# Designing a minibinder for a Streptomycetaceae carrier domain

The target is a carrier domain-containing protein from Streptomycetaceae.

Target sequence: MPVTAYPGLVAFIADKAEIPIEEVDPERTLEDLSLDSLTLIEIALYIQRAYGIEVPEGDLVLGQKLSEWAAYLDERSGR

Starting binder sequence: SNAQKMRLLRRLERAYPNQRILYRQELRELKRRLRAAGGGEEEEEEEEEEEGMSPAARLRRKIRKLKRKIKRLPEGRVAIRRQILALN

Backbone model:
Amino acid sequence: MPVTAYPGLVAFIADKAEIPIEEVDPERTLEDLSLDSLTLIEIALYIQRAYGIEVPEGDLVLGQKLSEWAAYLDERSGR
Amino acid sequence: SNAQKMRLLRRLERAYPNQRILYRQELRELKRRLRAAGGGEEEEEEEEEEEGMSPAARLRRKIRKLKRKIKRLPEGRVAIRRQILALN
């Protein structure tokens, strides 16, 4: 549910992972989806462009669950 | 902010040359694992669902995905440089 608040991000991740959107499960990590650090930077750029949220170096890591990414974005958007 | 976007874009631009080296290293390792699993790289495509997929079939899928990543690197780098120019 928290990750569903970011449908553009979910779609972006699904495209990068080359999987159907429904397989982007909140309990999976980017590492589980076989994504790499280059893609992590691309996601950070997407987040800044799409949501206006700055992502400092090191704040997002490949081992975080997607639900934890959503919580991170909620916190920084001033929820 | 535009300053933060520029920092991310510059990081990304610097990462592209090294990423090709890393992808090629990973590709060699996947091919080695495929040979150890008894599979060939030129084996006919068997489009199986992920469940029930053999170790060799999973390795072939990873190799195909990695080859596509390598093929797309030049386009990605061009796009990043265009975005950098647009911010200046």

All structures here, and the effects of every sequence change, come from computer prediction and not from measurement.

## Where the binder's two helices meet the target

Q4E/G76R changes the binder's Gln4 in helix 1 and Gly76 in helix 2. Neither has contacts to describe, since the starting design cannot be placed reliably on the target. Is this variant predicted to be the better binder?

Yes, and it becomes the running best, with both mutations carried forward. Arg76 forms a salt bridge with the target's Glu42 and a hydrogen bond to Thr39, despite lying near Lys16. Glu4 rests against the target's Glu54, although both are negative. A long, positive side chain in place of glycine plausibly supplies an anchor, but this step cannot divide the credit.

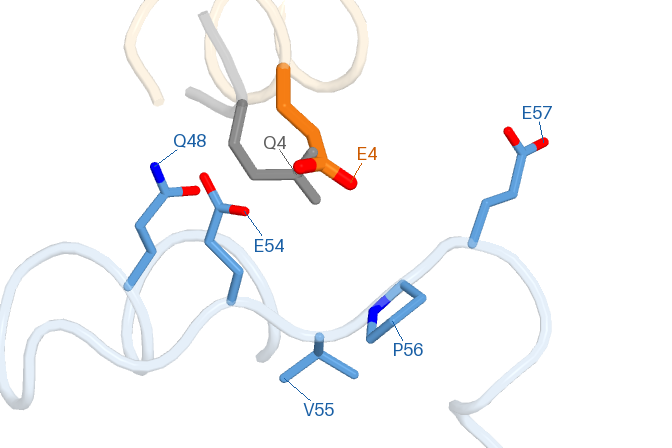
Q4E beside the target's Gln48 and Glu54 to Glu57, with the old side chain in gray, the new one in orange and target residues in blue. The close-ups each come from a single predicted structure, whose polar contacts are dashed; the text counts only contacts that most of the models share.

R11L/A15L puts two leucines into helix 1. Arg11 lies against the target's Ile41 and pairs with Glu57, while Ala15 only grazes Leu38. What is the predicted consequence for binding?

None, so the running best stands. Leu11 packs against Ile41 and Glu57 without a salt bridge, and Leu15 just brushes Leu38 and Ile41. The added nonpolar surface may be too loosely engaged to help, or it may offset the lost charge pair.

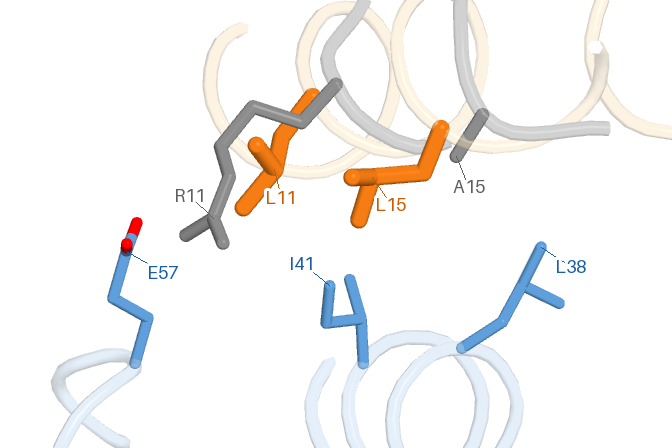
R11L/A15L with the target's Leu38, Ile41 and Glu57.

Q19D shortens and charges a helix 1 residue that rests on the target's Leu38. Does predicted binding go up, go down or stay flat?

Down, sharply, and the model no longer finds a dependable placement. Aspartate probably lacks glutamine's reach, and it brings a negative charge toward nonpolar Leu38 and acidic Asp36.

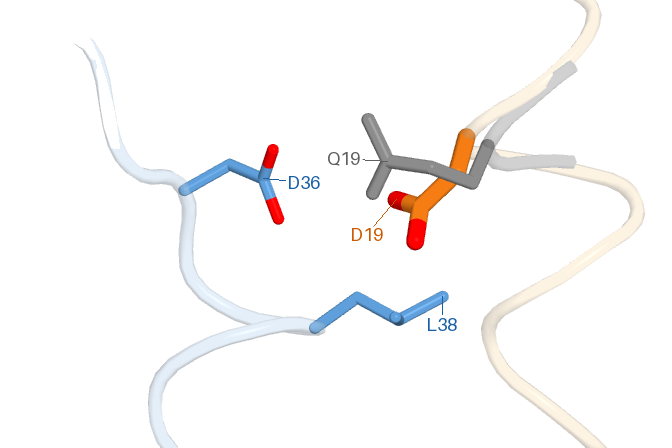
Q19D laid onto the earlier design's pose, near the target's Asp36 and Leu38.

R11L/R61Y replaces two arginines. Arg11 contacts the target's Ile41 and Glu57, and Arg61, in helix 2, forms a salt bridge with Glu23. Is this predicted to bind better than the running best?

No, it comes out comparable and is not kept. Leu11 retains the packing on Ile41, and Tyr61 makes only glancing contact with the target's Ile19. Both salt bridges disappear at no evident net cost, suggesting that neither is essential in this pose.

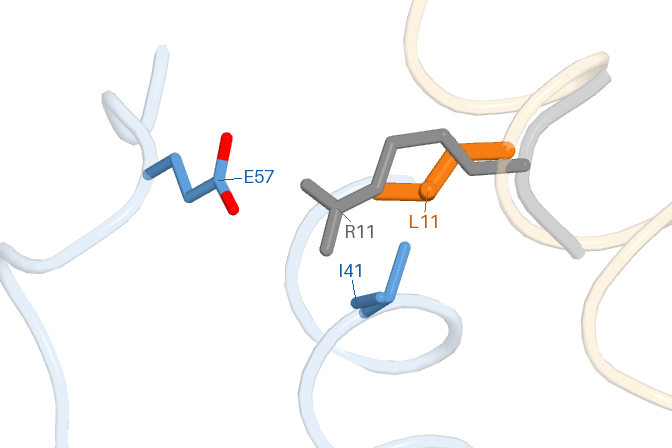
R11L with the target's Ile41 and Glu57.

## The binder's tail and the surface from Asp36 to Leu45

N88Q lengthens the binder's C-terminal residue, which sits in a loop and has no lasting contact with the target. What verdict describes the expected effect on binding?

None. Gln88 is just as uninvolved, as might be expected of a conservative swap in a free tail. Elsewhere, the binder's Lys65 and Arg68 stop packing on the target's Ile19 and Glu18, with no apparent penalty. The running best keeps Asn88.

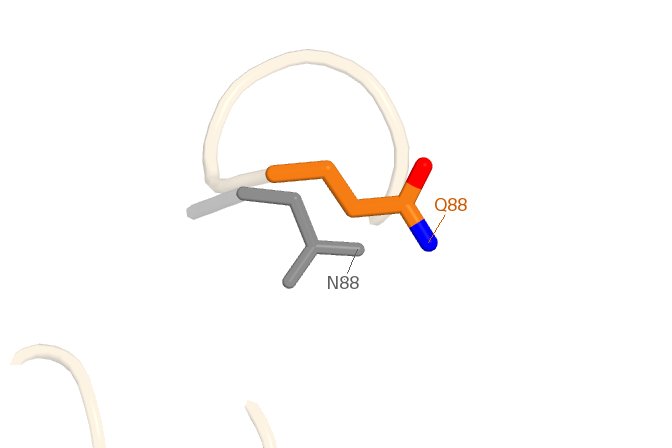
N88Q, with no target residue close enough to be drawn.

Y23L/R76K alters both helices. Tyr23 lies against the target's Asp36 and hydrogen-bonds to it, while Arg76 engages Thr39 and Glu42 near Lys16. Is predicted binding up, down or flat?

Down by a wide margin, with no reliable pose. Leucine cannot donate a hydrogen bond, and lysine keeps the charge but has less reach than arginine. Either change, or both, could be responsible.

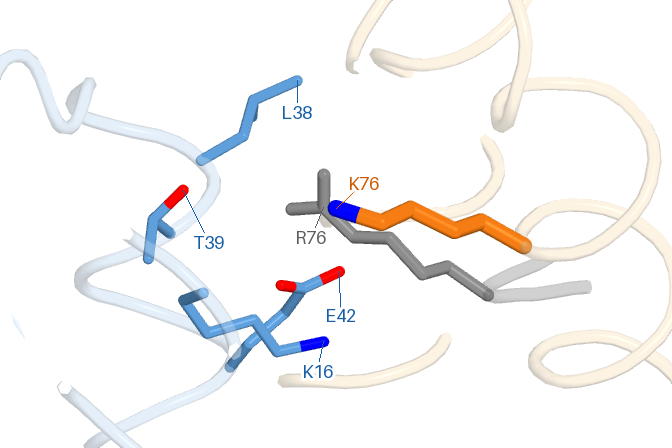
R76K among the target's Lys16, Leu38, Thr39 and Glu42.

Y23F removes only the hydroxyl from the tyrosine that packs against and hydrogen-bonds to the target's Asp36. Does the model favor this variant?

No, it is predicted to bind worse, and its placement becomes uncertain. Because the ring remains, the likely cause is the missing hydrogen bond. A carboxylate is better served by a donor than by a bare aromatic edge.

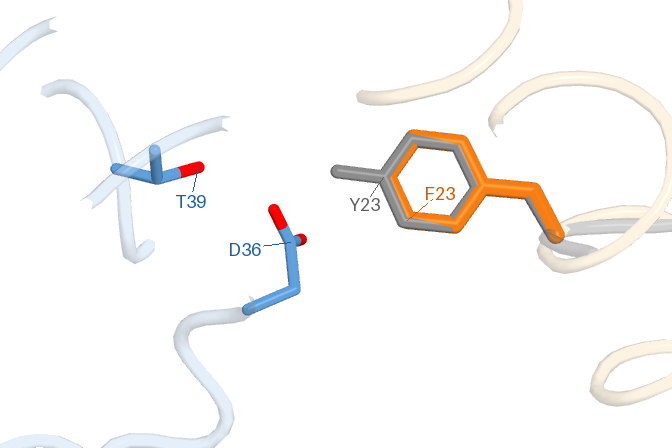
Y23F superimposed on the earlier design's pose, beside the target's Asp36 and Thr39.

L8F/Y16F introduces two phenylalanines into helix 1. Leu8 sits against the target's Ile41 and Leu45, and Tyr16 packs on Leu38 while hydrogen-bonding to Glu42. How would one word sum up the predicted change in binding?

Decline, and a large one, leaving no trustworthy pose. Phe8 may be too bulky for its place on the target's helix, and Phe16 has no hydroxyl to offer Glu42. Neither mutation is tried alone, so the cause stays open.

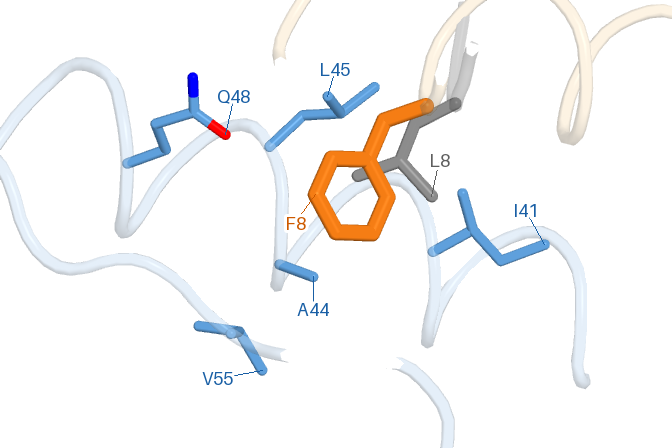
L8F facing the target's Ile41, Ala44, Leu45, Gln48 and Val55.

## Binder arginines and their polar neighbors

R61Y/R72Q removes two positive charges from helix 2. Arg61 pairs with the target's Glu23, and Arg72 with both Asp15 and Glu18. Which way does predicted binding move: up, down or neither?

Down, and the binder loses its defined position. R61Y was tolerated alongside R11L, so suspicion falls on R72Q, since neutral glutamine cannot form salt bridges with the two acids. The combined loss of charge could also be the cause.

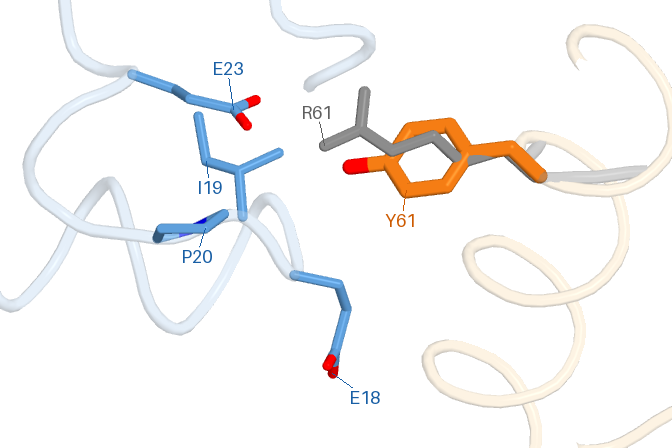
R61Y laid onto the earlier design's pose, near the target's Glu18, Ile19, Pro20 and Glu23.

R11W/R76K swaps the arginine that contacts the target's Ile41 and Glu57, along with the one that bonds to Thr39 and Glu42. Is the result predicted to be a better binder?

No, it is predicted to be worse, with no settled pose. Tryptophan might crowd a site that accepts leucine. However, R76K has now appeared in two weaker variants, so the loss cannot be pinned on Trp11.

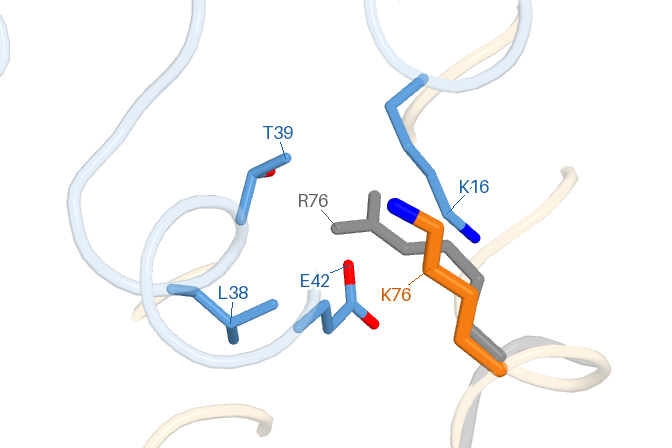
R76K placed on the earlier design's pose, with the target's Lys16, Leu38, Thr39 and Glu42.

R68V changes a helix 2 arginine that lies along the target's Glu18, forming a salt bridge with its side chain and a hydrogen bond to its backbone. What happens to modelled binding?

Decline. Val68 scarcely reaches Glu18. The binder's Arg61 also loses its salt bridge with the target's Glu23, and Lys65 its packing on Ile19. A short, nonpolar side chain cannot replace arginine's polar bonds, which probably loosens this stretch of helix.

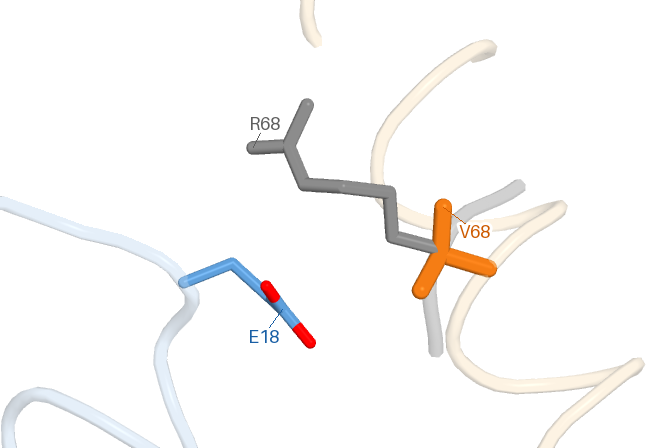
R68V next to the target's Glu18.

Y23R/R68Y exchanges residue types between the tyrosine bonded to the target's Asp36 and the arginine bonded to Glu18. Up, down or flat for predicted binding?

Down, steeply, and no dependable pose remains. Arginine could in principle pair with Asp36, but its shape and flexibility differ from tyrosine's, and Tyr68 cannot form a salt bridge with Glu18. Both positions have already proved sensitive on their own, so both may contribute.

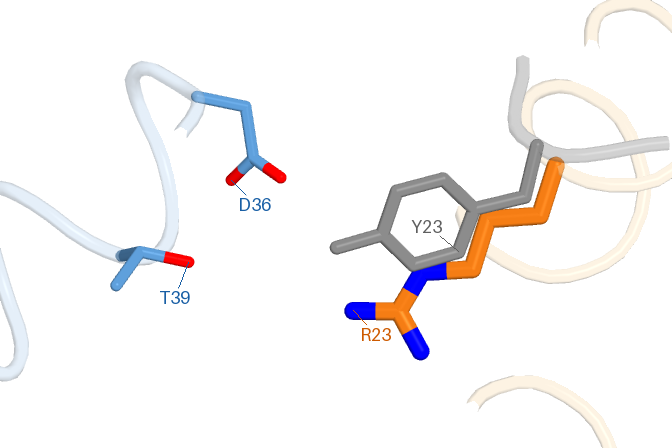
Y23R overlaid on the earlier design's pose, near the target's Asp36 and Thr39.

Q19L puts a nonpolar side chain in place of the glutamine resting on the target's Leu38. Is this variant expected to bind better?

No, it is predicted to be far worse, and the model cannot place it with confidence. Leucine looks like a natural partner for Leu38, so the packing contact does not explain this. With aspartate also disfavored, the position may need glutamine's length and neutral, hydrogen-bonding amide.

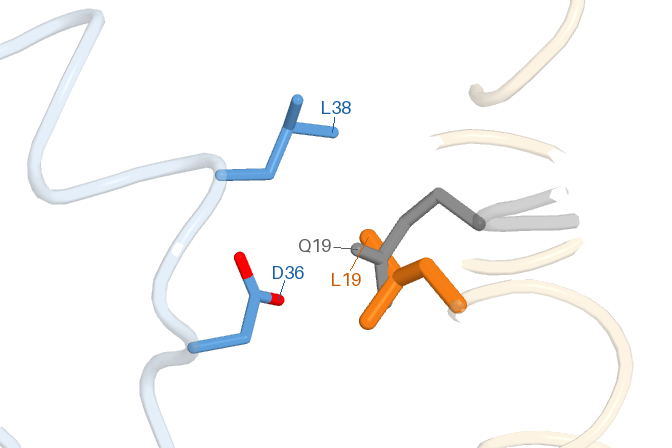
Q19L with the target's Asp36 and Leu38.

R76K now comes alone, replacing the arginine that bonds to the target's Thr39 and Glu42 close to Lys16. What is the verdict on predicted binding?

Decline, with the pose again uncertain. Positive charge alone appears insufficient: arginine's broad guanidinium group can probably serve Thr39 and Glu42 together in a way that lysine's amine cannot. This mutation could account for the loss with R11W/R76K, and for part of the larger loss with Y23L/R76K.

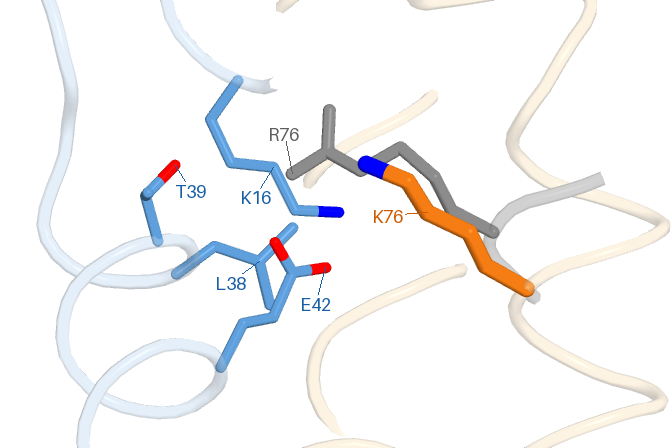
R76K beside the target's Lys16, Leu38, Thr39 and Glu42.

## The start of helix 1

K5Y changes a lysine that packs against the target's Leu45 and Gln48. The running best is still Q4E/G76R. Does predicted binding rise, fall or stay flat?

It rises greatly, and K5Y is carried into the new running best. Tyr5 itself holds no steady contact with the target, but the pose shifts. The binder's Arg7 and Arg14 gain salt bridges with the target's Glu54 and Glu57, and Gln19 hydrogen-bonds to the backbone of Ser37. Meanwhile, the binder's Leu8 leaves Ile41, Leu9 leaves Leu45, and Arg11 gives up its salt bridge with Glu57. The benefit seems to come from this reseating, though the contacts do not reveal why tyrosine prompts it.

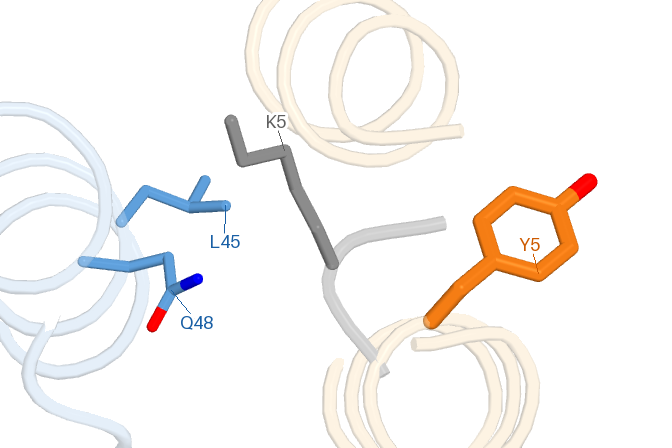
K5Y near the target's Leu45 and Gln48.

E4A trims a glutamate that now packs against the target's Gln48 and Glu54, close to the latter's negative charge. Is this variant predicted to be the better binder?

No, it is predicted to be much worse, and Glu4 stays. Ala4 still touches Glu54, but the pose moves again. The binder's Tyr5 settles onto the target's Leu45 and Gln48, and Leu8 onto Ala44. In exchange, Arg14 loses its salt bridge with Glu57, Gln19 its bond to the Ser37 backbone, and Tyr23 its packing on Asp36. Glutamate's longer side chain may hold helix 1 in register, outweighing any repulsion.

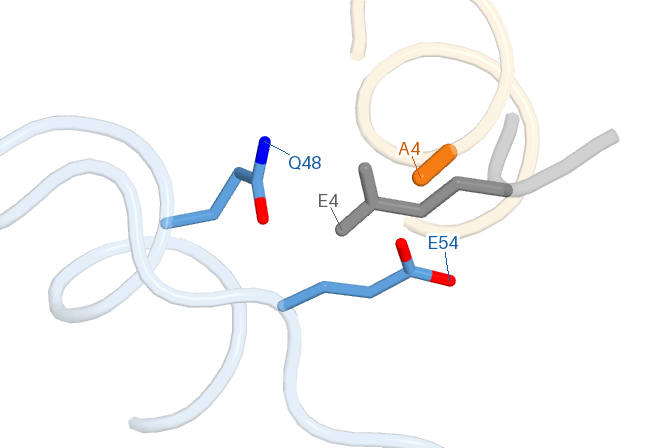
E4A with the target's Gln48 and Glu54.

## What this target wants from a binder

The best design overall is Q4E/K5Y/G76R, which has a confidently modelled interface and is predicted to bind far better than the start.

Its sequence: SNAEYMRLLRRLERAYPNQRILYRQELRELKRRLRAAGGGEEEEEEEEEEEGMSPAARLRRKIRKLKRKIKRLPERRVAIRRQILALN

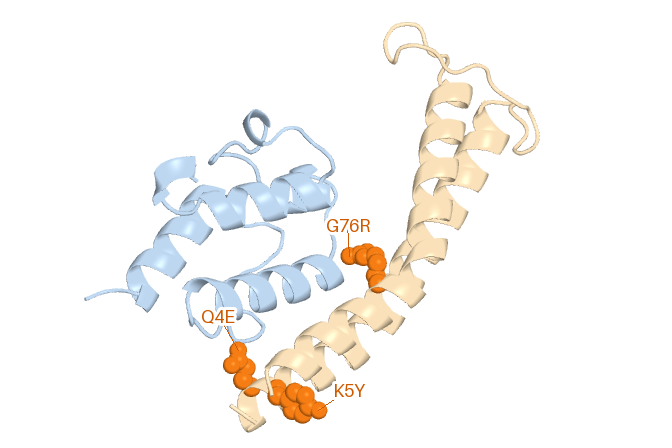
The whole final complex, with the target in pale blue, the binder in pale orange and side chains that differ from the start as orange spheres.

The predictions favor a binder that covers the nonpolar face of the target's Ser37 to Arg49 helix and bonds to the polar groups around it. The binder's Arg11 and Leu12 lie on Ile41, Ile80 on Leu38 and Glu42, and Gln83, Ile84 and Leu87 on Leu45. These positions appear to suit side chains with substantial aliphatic surface, though only position 11 is varied here, and it accepts leucine in the earlier pose.

The clearest polar preferences, also tested in the earlier pose, are at binder positions 76, 23 and 19. In the final model, Arg76 forms salt bridges with the target's Asp36 and Glu42, hydrogen-bonds to Thr39 and packs on Leu38. Tyr23 hydrogen-bonds to Asp36, and Gln19 bonds to Ser37 while resting on Asp36 and Leu38. Nearby, the binder's Lys69 bonds to the backbone of Ser34. Toward the start of helix 1, the predictions favor Glu4 and Tyr5, in a pose where Arg7 and Arg14 pair with the target's Glu54 and Glu57.

The predictions argue against lysine at binder position 76, phenylalanine at 23, aspartate or leucine at 19, and alanine at 4. They also disfavor L8F/Y16F, R61Y/R72Q and R68V in the earlier pose, although those positions make no steady contacts in the final one. Above all, they caution against trading polar anchors for nonpolar side chains, or removing a like-charge contact without checking how the whole pose responds.